User: A phenylalanine sits exposed among other aromatic residues on the strands of my target, a bacterial protein with a cold-shock domain (CSD). How does this nanobody engage that surface?

Target: METGKVKFYNREKRYGFITGDNGTDYFFHESMLVDGQQVRDEDKVEFNATDGDRGKQATDISRID

Starting nanobody: QVQLQESGGGLVQAGGSLRLSCAASGSILGDYIMGWYRQAPGKEREFVAGILGSSNTFYADSVKGRFTISRDNDTVYLQMNSLKPEDTAVYYCAADDFRGYSSGEITEYWGQGTQVTVSS

The predicted pose of the binder on its target:
Amino acid sequence: METGKVKFYNREKRYGFITGDNGTDYFFHESMLVDGQQVRDEDKVEFNATDGDRGKQATDISRID
Amino acid sequence: QVQLQESGGGLVQAGGSLRLSCAASGSILGDYIMGWYRQAPGKEREFVAGILGSSNTFYADSVKGRFTISRDNDTVYLQMNSLKPEDTAVYYCAADDFRGYSSGEITEYWGQGTQVTVSS
């Protein structure tokens, strides 16, 4: 489990990026949000990091307080 | 400079199939998010399917199990099966270049659209 902040989220295109606390940027699609949660720019999140074909991705994304 | 051209639209009966193609200019594979969007008259444009890289795919719930996005080099496809009248829309291909996103730059490219009409 990693933590970070939502850098931006494009609702029409349903994707965004998270900046991890380690400074790494992770791509996410909204289908990776747990339980259909909604996120906004700057929300704090926890997530699992994975390596995709074209860079790092976030999965199992949950908003945290 | 990326140019996108859709093809494969048309008129089809409910339950039928169509395959849309989107040809992209240049060598942009792997560095772009490619996707299909659709807009019916009087409605907002909505996401249909997306592909990141060569195999990481995403679908709207309304098309899961019926539509398949795929990619072969500079061409992206949308296989549409079990079509319904509510799938009637103009379908747009889009490519998002996020190679500059760490500097705050994401460049979007859109095709001209291709009409899909599903008759009941």

Expert: All structures and binding effects here are model predictions, not experimental findings. Numbering runs sequentially along each chain, with no antibody scheme.

That phenylalanine is the target's F27, in a patch with F8, Y15, F17 and H29. The binder covers it with I33 from CDR1, L52 and F58 from CDR2, and F98, Y101 and I106 from CDR3. Beside it, the target's K13 forms salt bridges with the binder's D96 and E108. Each mutant is compared with the reference, the best design so far, initially this one.

User: In CDR2, do G to Q at position 53 and F to M at position 58 improve binding, or are they a liability?

Expert: They're a predicted liability. The binder's G53 only grazes the target's R54, while F58 rests against the target's F27 and H29. The mutant cannot be placed reliably, so its contacts are unknown. Either losing the ring or adding bulk at 53 could be responsible.

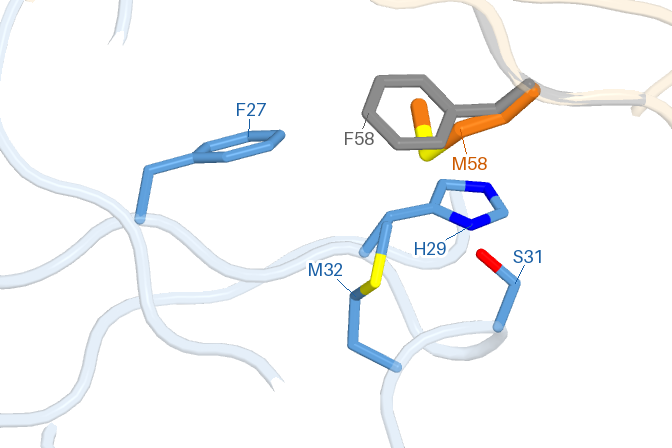
F to M at position 58, overlaid on the reference pose near the target's F27 and H29, with the old side chain gray, the new one orange and target residues blue. In every panel, a dashed line is a polar contact in that particular model; some don't hold up in repeat predictions, and the text doesn't count them.

User: Assuming a mutant with F to W at position 58 were built, would it beat the reference?

Expert: Most likely, yes, by a large predicted margin. Tryptophan keeps the contacts with the target's F27 and H29, extends to R14 and Y15, and hydrogen-bonds to the backbone of K13 and R14. The binder's framework residues Y37 and F47 also gain contacts, with the target's E12 and K13 respectively. The indole offers a broader face and an NH donor, which plausibly ties the aromatic patch to the neighboring loop. This becomes the reference.

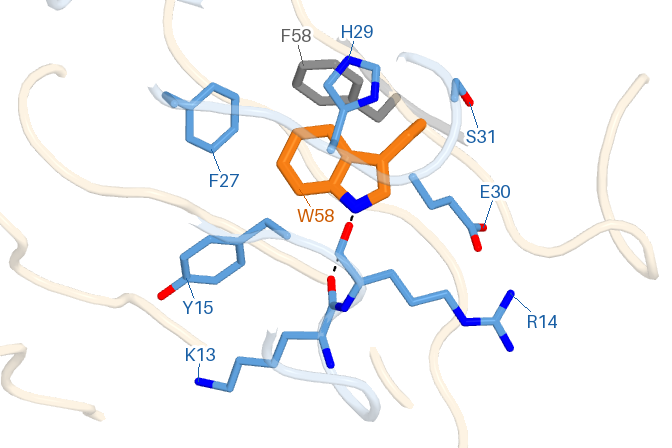
F to W at position 58, with the target's K13, R14, Y15, F27 and H29.

User: Would N to D at position 56 likely compromise the binder's hold?

Expert: Unlikely; the predicted hold stays about the same. In CDR2, N56 lies against the target's H29 and hydrogen-bonds to Q57. The similarly shaped aspartate hydrogen-bonds to both, perhaps at a cost in shedding water from its charge. The reference keeps N56.

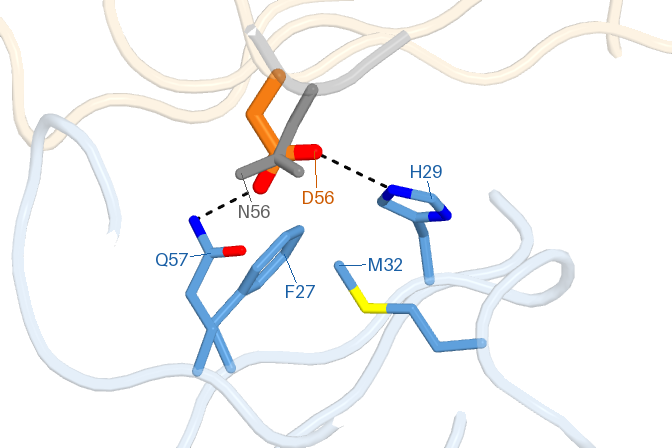
N to D at position 56, with the target's H29 and Q57.

User: Are D to S at position 31 and T to V at position 57 gain-of-affinity substitutions?

Expert: Together, yes, predicted affinity improves. In CDR1, D31 has a salt bridge with the target's R54, which serine merely brushes. In CDR2, threonine and valine alike just skim the target's H29. These contacts don't explain the gain, and neither edit can be credited alone. Both carry forward, so the reference now has S31, V57 and W58.

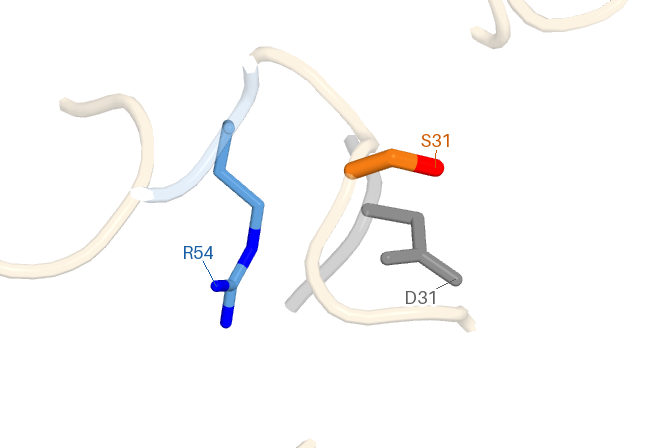
D to S at position 31, with the target's R54.

User: Do I to Y at position 33 and D to Y at position 96 disrupt association with the target?

Expert: Yes, predicted association is severely disrupted. The binder's I33 nestles against the target's Y15 and F27, while D96 pairs with K13 and hydrogen-bonds to Y15. No dependable pose emerges for the mutant. Two bulky rings may crowd the target's Y15, and the charge facing K13 is gone.

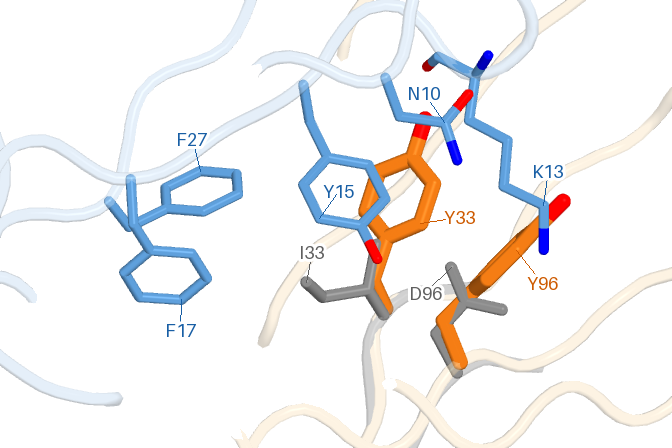
I to Y at position 33 and D to Y at position 96, overlaid on the reference pose near the target's K13, Y15 and F27.

User: If we introduced F to I at position 98, should we expect the binder to improve?

Expert: No, expect a decline. F98 in CDR3 leans on the target's F17, and isoleucine touches both F17 and Y15. Its branched shape may fit less well, but the contacts alone don't account for the drop.

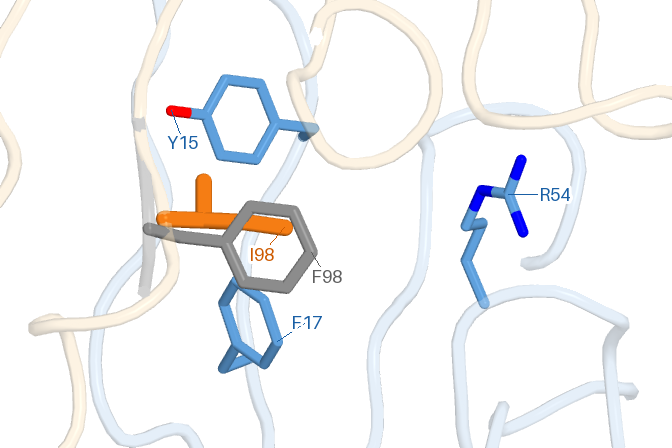
F to I at position 98, with the target's Y15 and F17.

User: Do G to T at position 30 and D to T at position 96 help binding or hinder it?

Expert: They're predicted to hinder it badly. The backbone of the binder's G30 hydrogen-bonds to the target's R54, and D96 engages K13 and Y15. The mutant's placement is too uncertain to read. Threonine cannot form the salt bridge at 96 and may restrict the backbone at 30; either could matter.

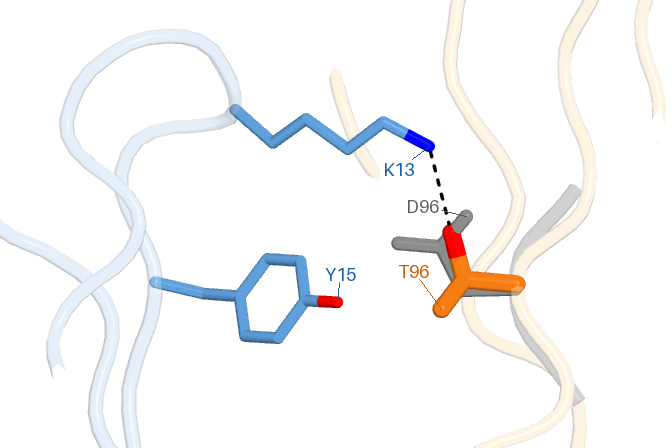
D to T at position 96, with the target's K13 and Y15.

User: If it were built, would a mutant with W to L at position 58 outdo the reference?

Expert: Probably not; it's predicted to fall far short. Of the tryptophan's partners on the target, leucine keeps only H29, and the hydrogen bonds to the backbone vanish. The binder's Y37, F47 and N56 also lose touch with the target's E12, K13 and F27, respectively. A greasy side chain alone seems insufficient here.

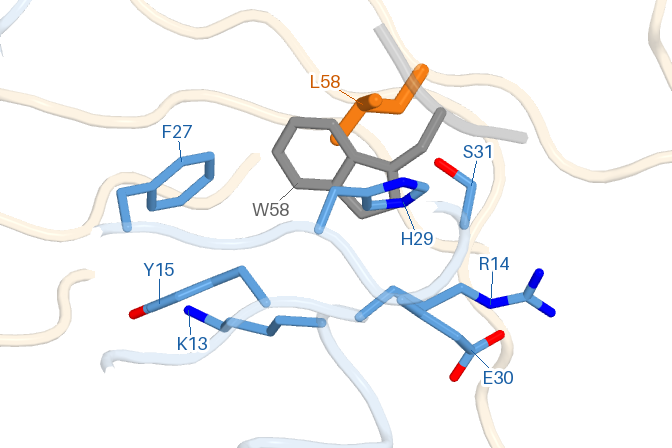
W to L at position 58, with the target's K13, R14, Y15, F27 and H29.

User: Would S to Q at position 31 and I to L at position 33 loosen the binder's hold?

Expert: Yes, the predicted hold is much weaker. Glutamine, like serine, hardly reaches the target's R54, and leucine still meets Y15 and F27. However, the binder's F98 now also touches those two rings, while Y37, F47 and N56 lose the same contacts as in the previous mutant. Leucine's different branching might reseat the binder, though glutamine may contribute.

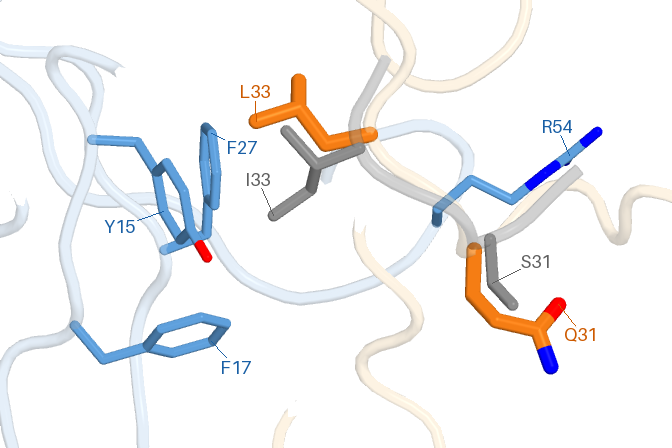
I to L at position 33 and S to Q at position 31, with the target's Y15, F27 and R54.

User: Is F to K at position 98 a gain-of-affinity substitution?

Expert: No, predicted affinity is essentially unchanged. Lysine still lies against the target's F17 and adds a hydrogen bond to the backbone of R54. Its long hydrocarbon stem and polar tip may together compensate for the ring, as isoleucine apparently cannot. The reference keeps F98.

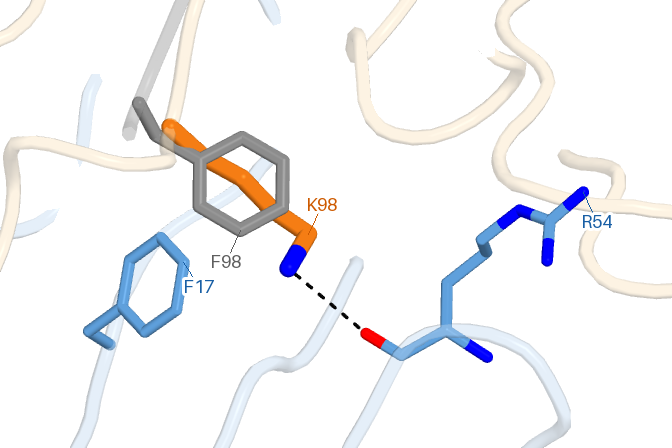
F to K at position 98, with the target's F17 and R54.

User: Does I to M at position 33 disrupt association?

Expert: Yes, heavily, in the prediction. Methionine keeps the target's Y15 but loses F27. The binder's F98 again picks up both rings, and the same Y37, F47 and N56 contacts disappear. As a lone edit, this suggests that isoleucine's compact, branched shape matters beyond its hydrophobicity.

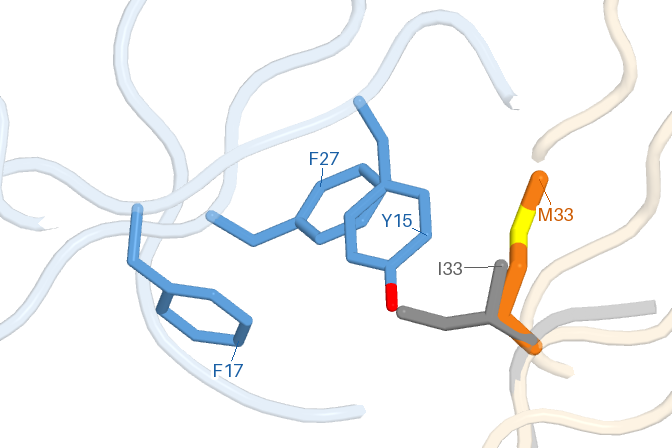
I to M at position 33, with the target's Y15, F17 and F27.

User: With V to T at position 57 and W to F at position 58, should we expect improvement?

Expert: No, expect a steep decline. The binder's T57 has no lasting contact, where valine skims the target's H29. F58 touches the target's H29 and M32 but gives up K13, R14, Y15 and F27. The binder's G30 also loses its hydrogen bond to R54, and Y37 and F47 lose their E12 and K13 contacts. The missing indole is the likelier cause, though this pair cannot establish that.

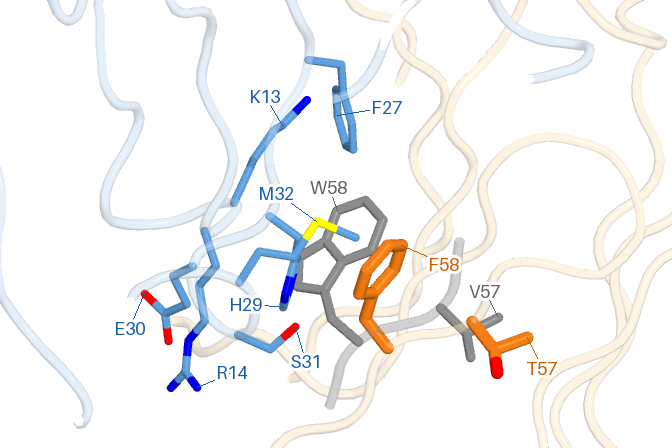
W to F at position 58 and V to T at position 57, with the target's K13, R14, F27, H29 and M32.

User: Are N to Y at position 56 and V to L at position 57 an asset or a liability?

Expert: They're a serious predicted liability. The binder's N56 fits against the target's F27 and H29 and hydrogen-bonds to Q57, with V57 at the margin. The mutant yields no trustworthy binding pose. Tyrosine may be too large for a spot that accepts asparagine or aspartate, but leucine's share is unknown.

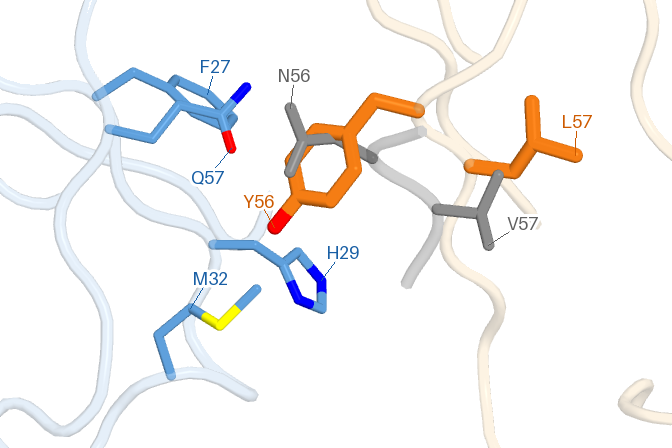
N to Y at position 56 and V to L at position 57, with the target's F27, H29 and Q57.

User: Would a mutant with S to P at position 31 beat the reference?

Expert: Probably not; its predicted binding falls short. Both residues only graze the target's R54, but the binder's R71 now lies near that arginine. Proline may reshape CDR1, and the like charges would be expected to repel.

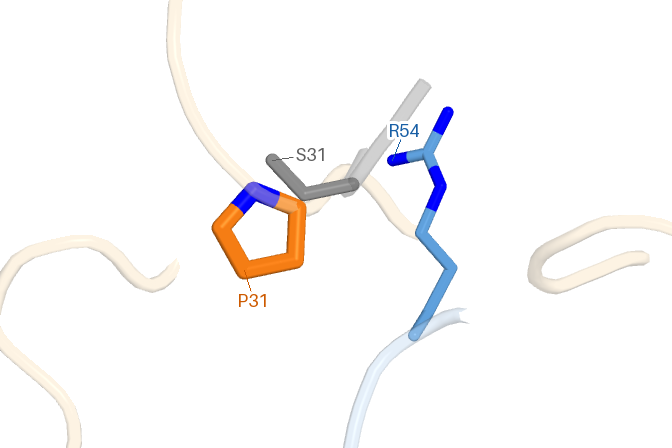
S to P at position 31, with the target's R54.

User: Would G to R at position 53 likely compromise the hold?

Expert: Yes, the predicted hold weakens sharply. The binder's G53 sits lightly against the target's D53 and R54. Arginine forms no salt bridge with D53 and only brushes R54. Next door, the binder's S54 loses its hydrogen bonds to the target's D53, and Y37 loses contact with E12. Glycine probably lets CDR2 approach this loop closely.

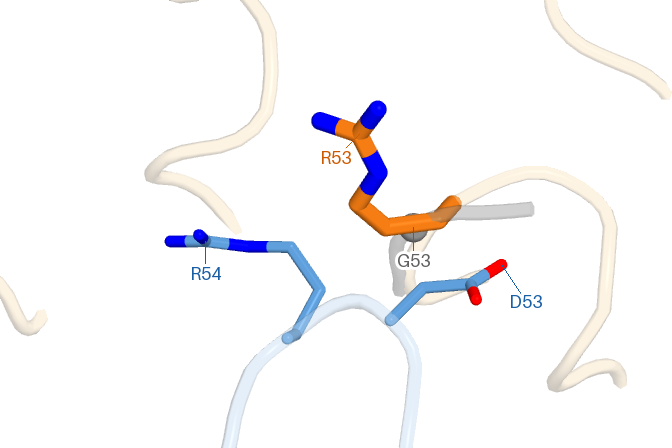
G to R at position 53, with the target's D53 and R54.

User: Does W to F at position 58, by itself, raise affinity?

Expert: No, it greatly reduces predicted affinity. Phenylalanine retains the target's F27 and H29 but no longer reaches R14 or Y15, and its ring has no NH to offer the target's backbone. The binder's Y37, F47 and N56 lose contacts too. This isolates the tryptophan's value with S31 and V57 present.

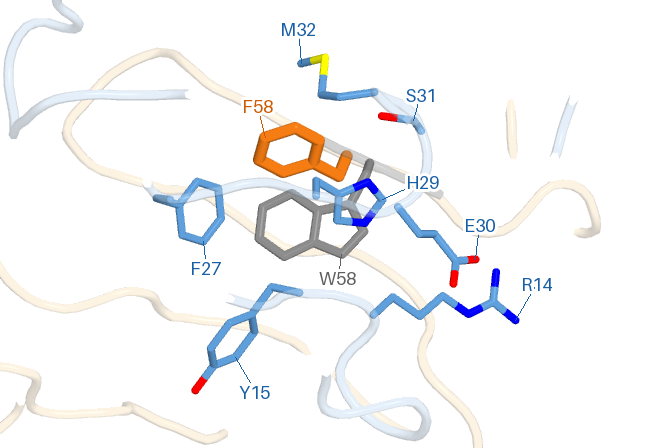
W to F at position 58, with the target's R14, Y15, F27 and H29.

User: Do S to I at position 31 and Y to F at position 101 disrupt association?

Expert: Yes, predicted association suffers. The binder's I31 lacks even serine's faint contact with the target's R54. In CDR3, Y101 spans the target's K7, F8, F17 and D25, whereas phenylalanine keeps only F17 and D25. The hydroxyl may help position the ring, but the two effects aren't separable.

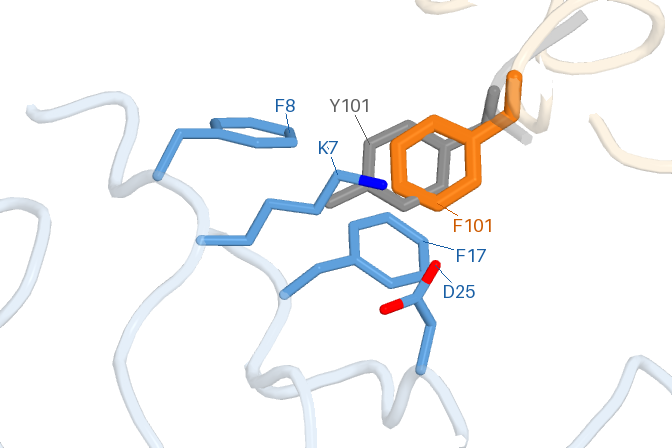
Y to F at position 101, with the target's K7, F8, F17 and D25.

User: If we introduced W to F at position 58 and Y to W at position 101, should we expect a better binder?

Expert: No, expect a large decline. The binder's F58 is again confined to the target's F27 and H29. W101 keeps F17 but leaves K7, F8 and D25 for F27, R54, G55 and K56, hydrogen-bonding to the K56 backbone. The binder's Y37, F47 and L52 lose contacts. The edit at 58 is very costly alone, so all we learn about W101 is that it doesn't rescue it.

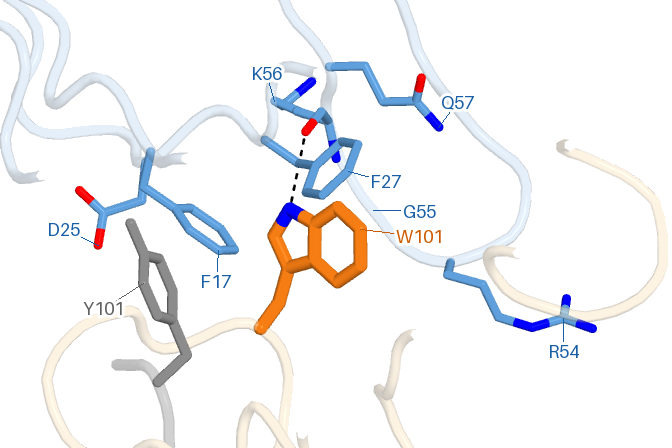
Y to W at position 101, with the old binder overlaid on the new pose near the target's F17, D25, F27, R54 and K56.

User: Which design comes out best, and what does this target want?

Expert: The best carries D to S at position 31, T to V at position 57 and F to W at position 58. Its predicted binding is far better than the start's, with moderate confidence in the interface.

Final nanobody: QVQLQESGGGLVQAGGSLRLSCAASGSILGSYIMGWYRQAPGKEREFVAGILGSSNVWYADSVKGRFTISRDNDTVYLQMNSLKPEDTAVYYCAADDFRGYSSGEITEYWGQGTQVTVSS

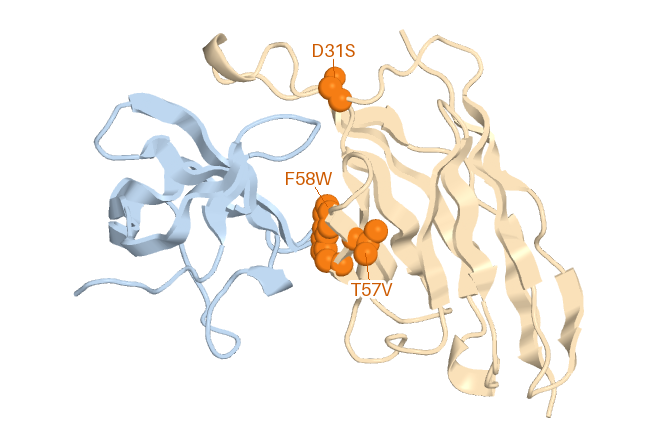
The whole final complex, with the target pale blue, the binder pale orange and the side chains that differ from the start as orange spheres.

Above all, the predictions favor tryptophan at binder position 58, covering the target's Y15, F27 and H29 while hydrogen-bonding to the backbone of K13 and R14. They also favor isoleucine at 33 against Y15 and F27, glycine at 53, and a small polar residue at 56 facing Q57. Position 98 accepts phenylalanine or lysine against F17. S31 and V57 help as a pair. Keeping D96 beside the target's K13 and Y101 across F8 and F17 looks prudent, although neither is changed alone.

The predictions argue against smaller side chains at 58, methionine at 33, arginine at 53, isoleucine at 98 and proline at 31. This aromatic surface appears to reward a close fit and well-placed hydrogen bonds more than hydrophobic bulk alone.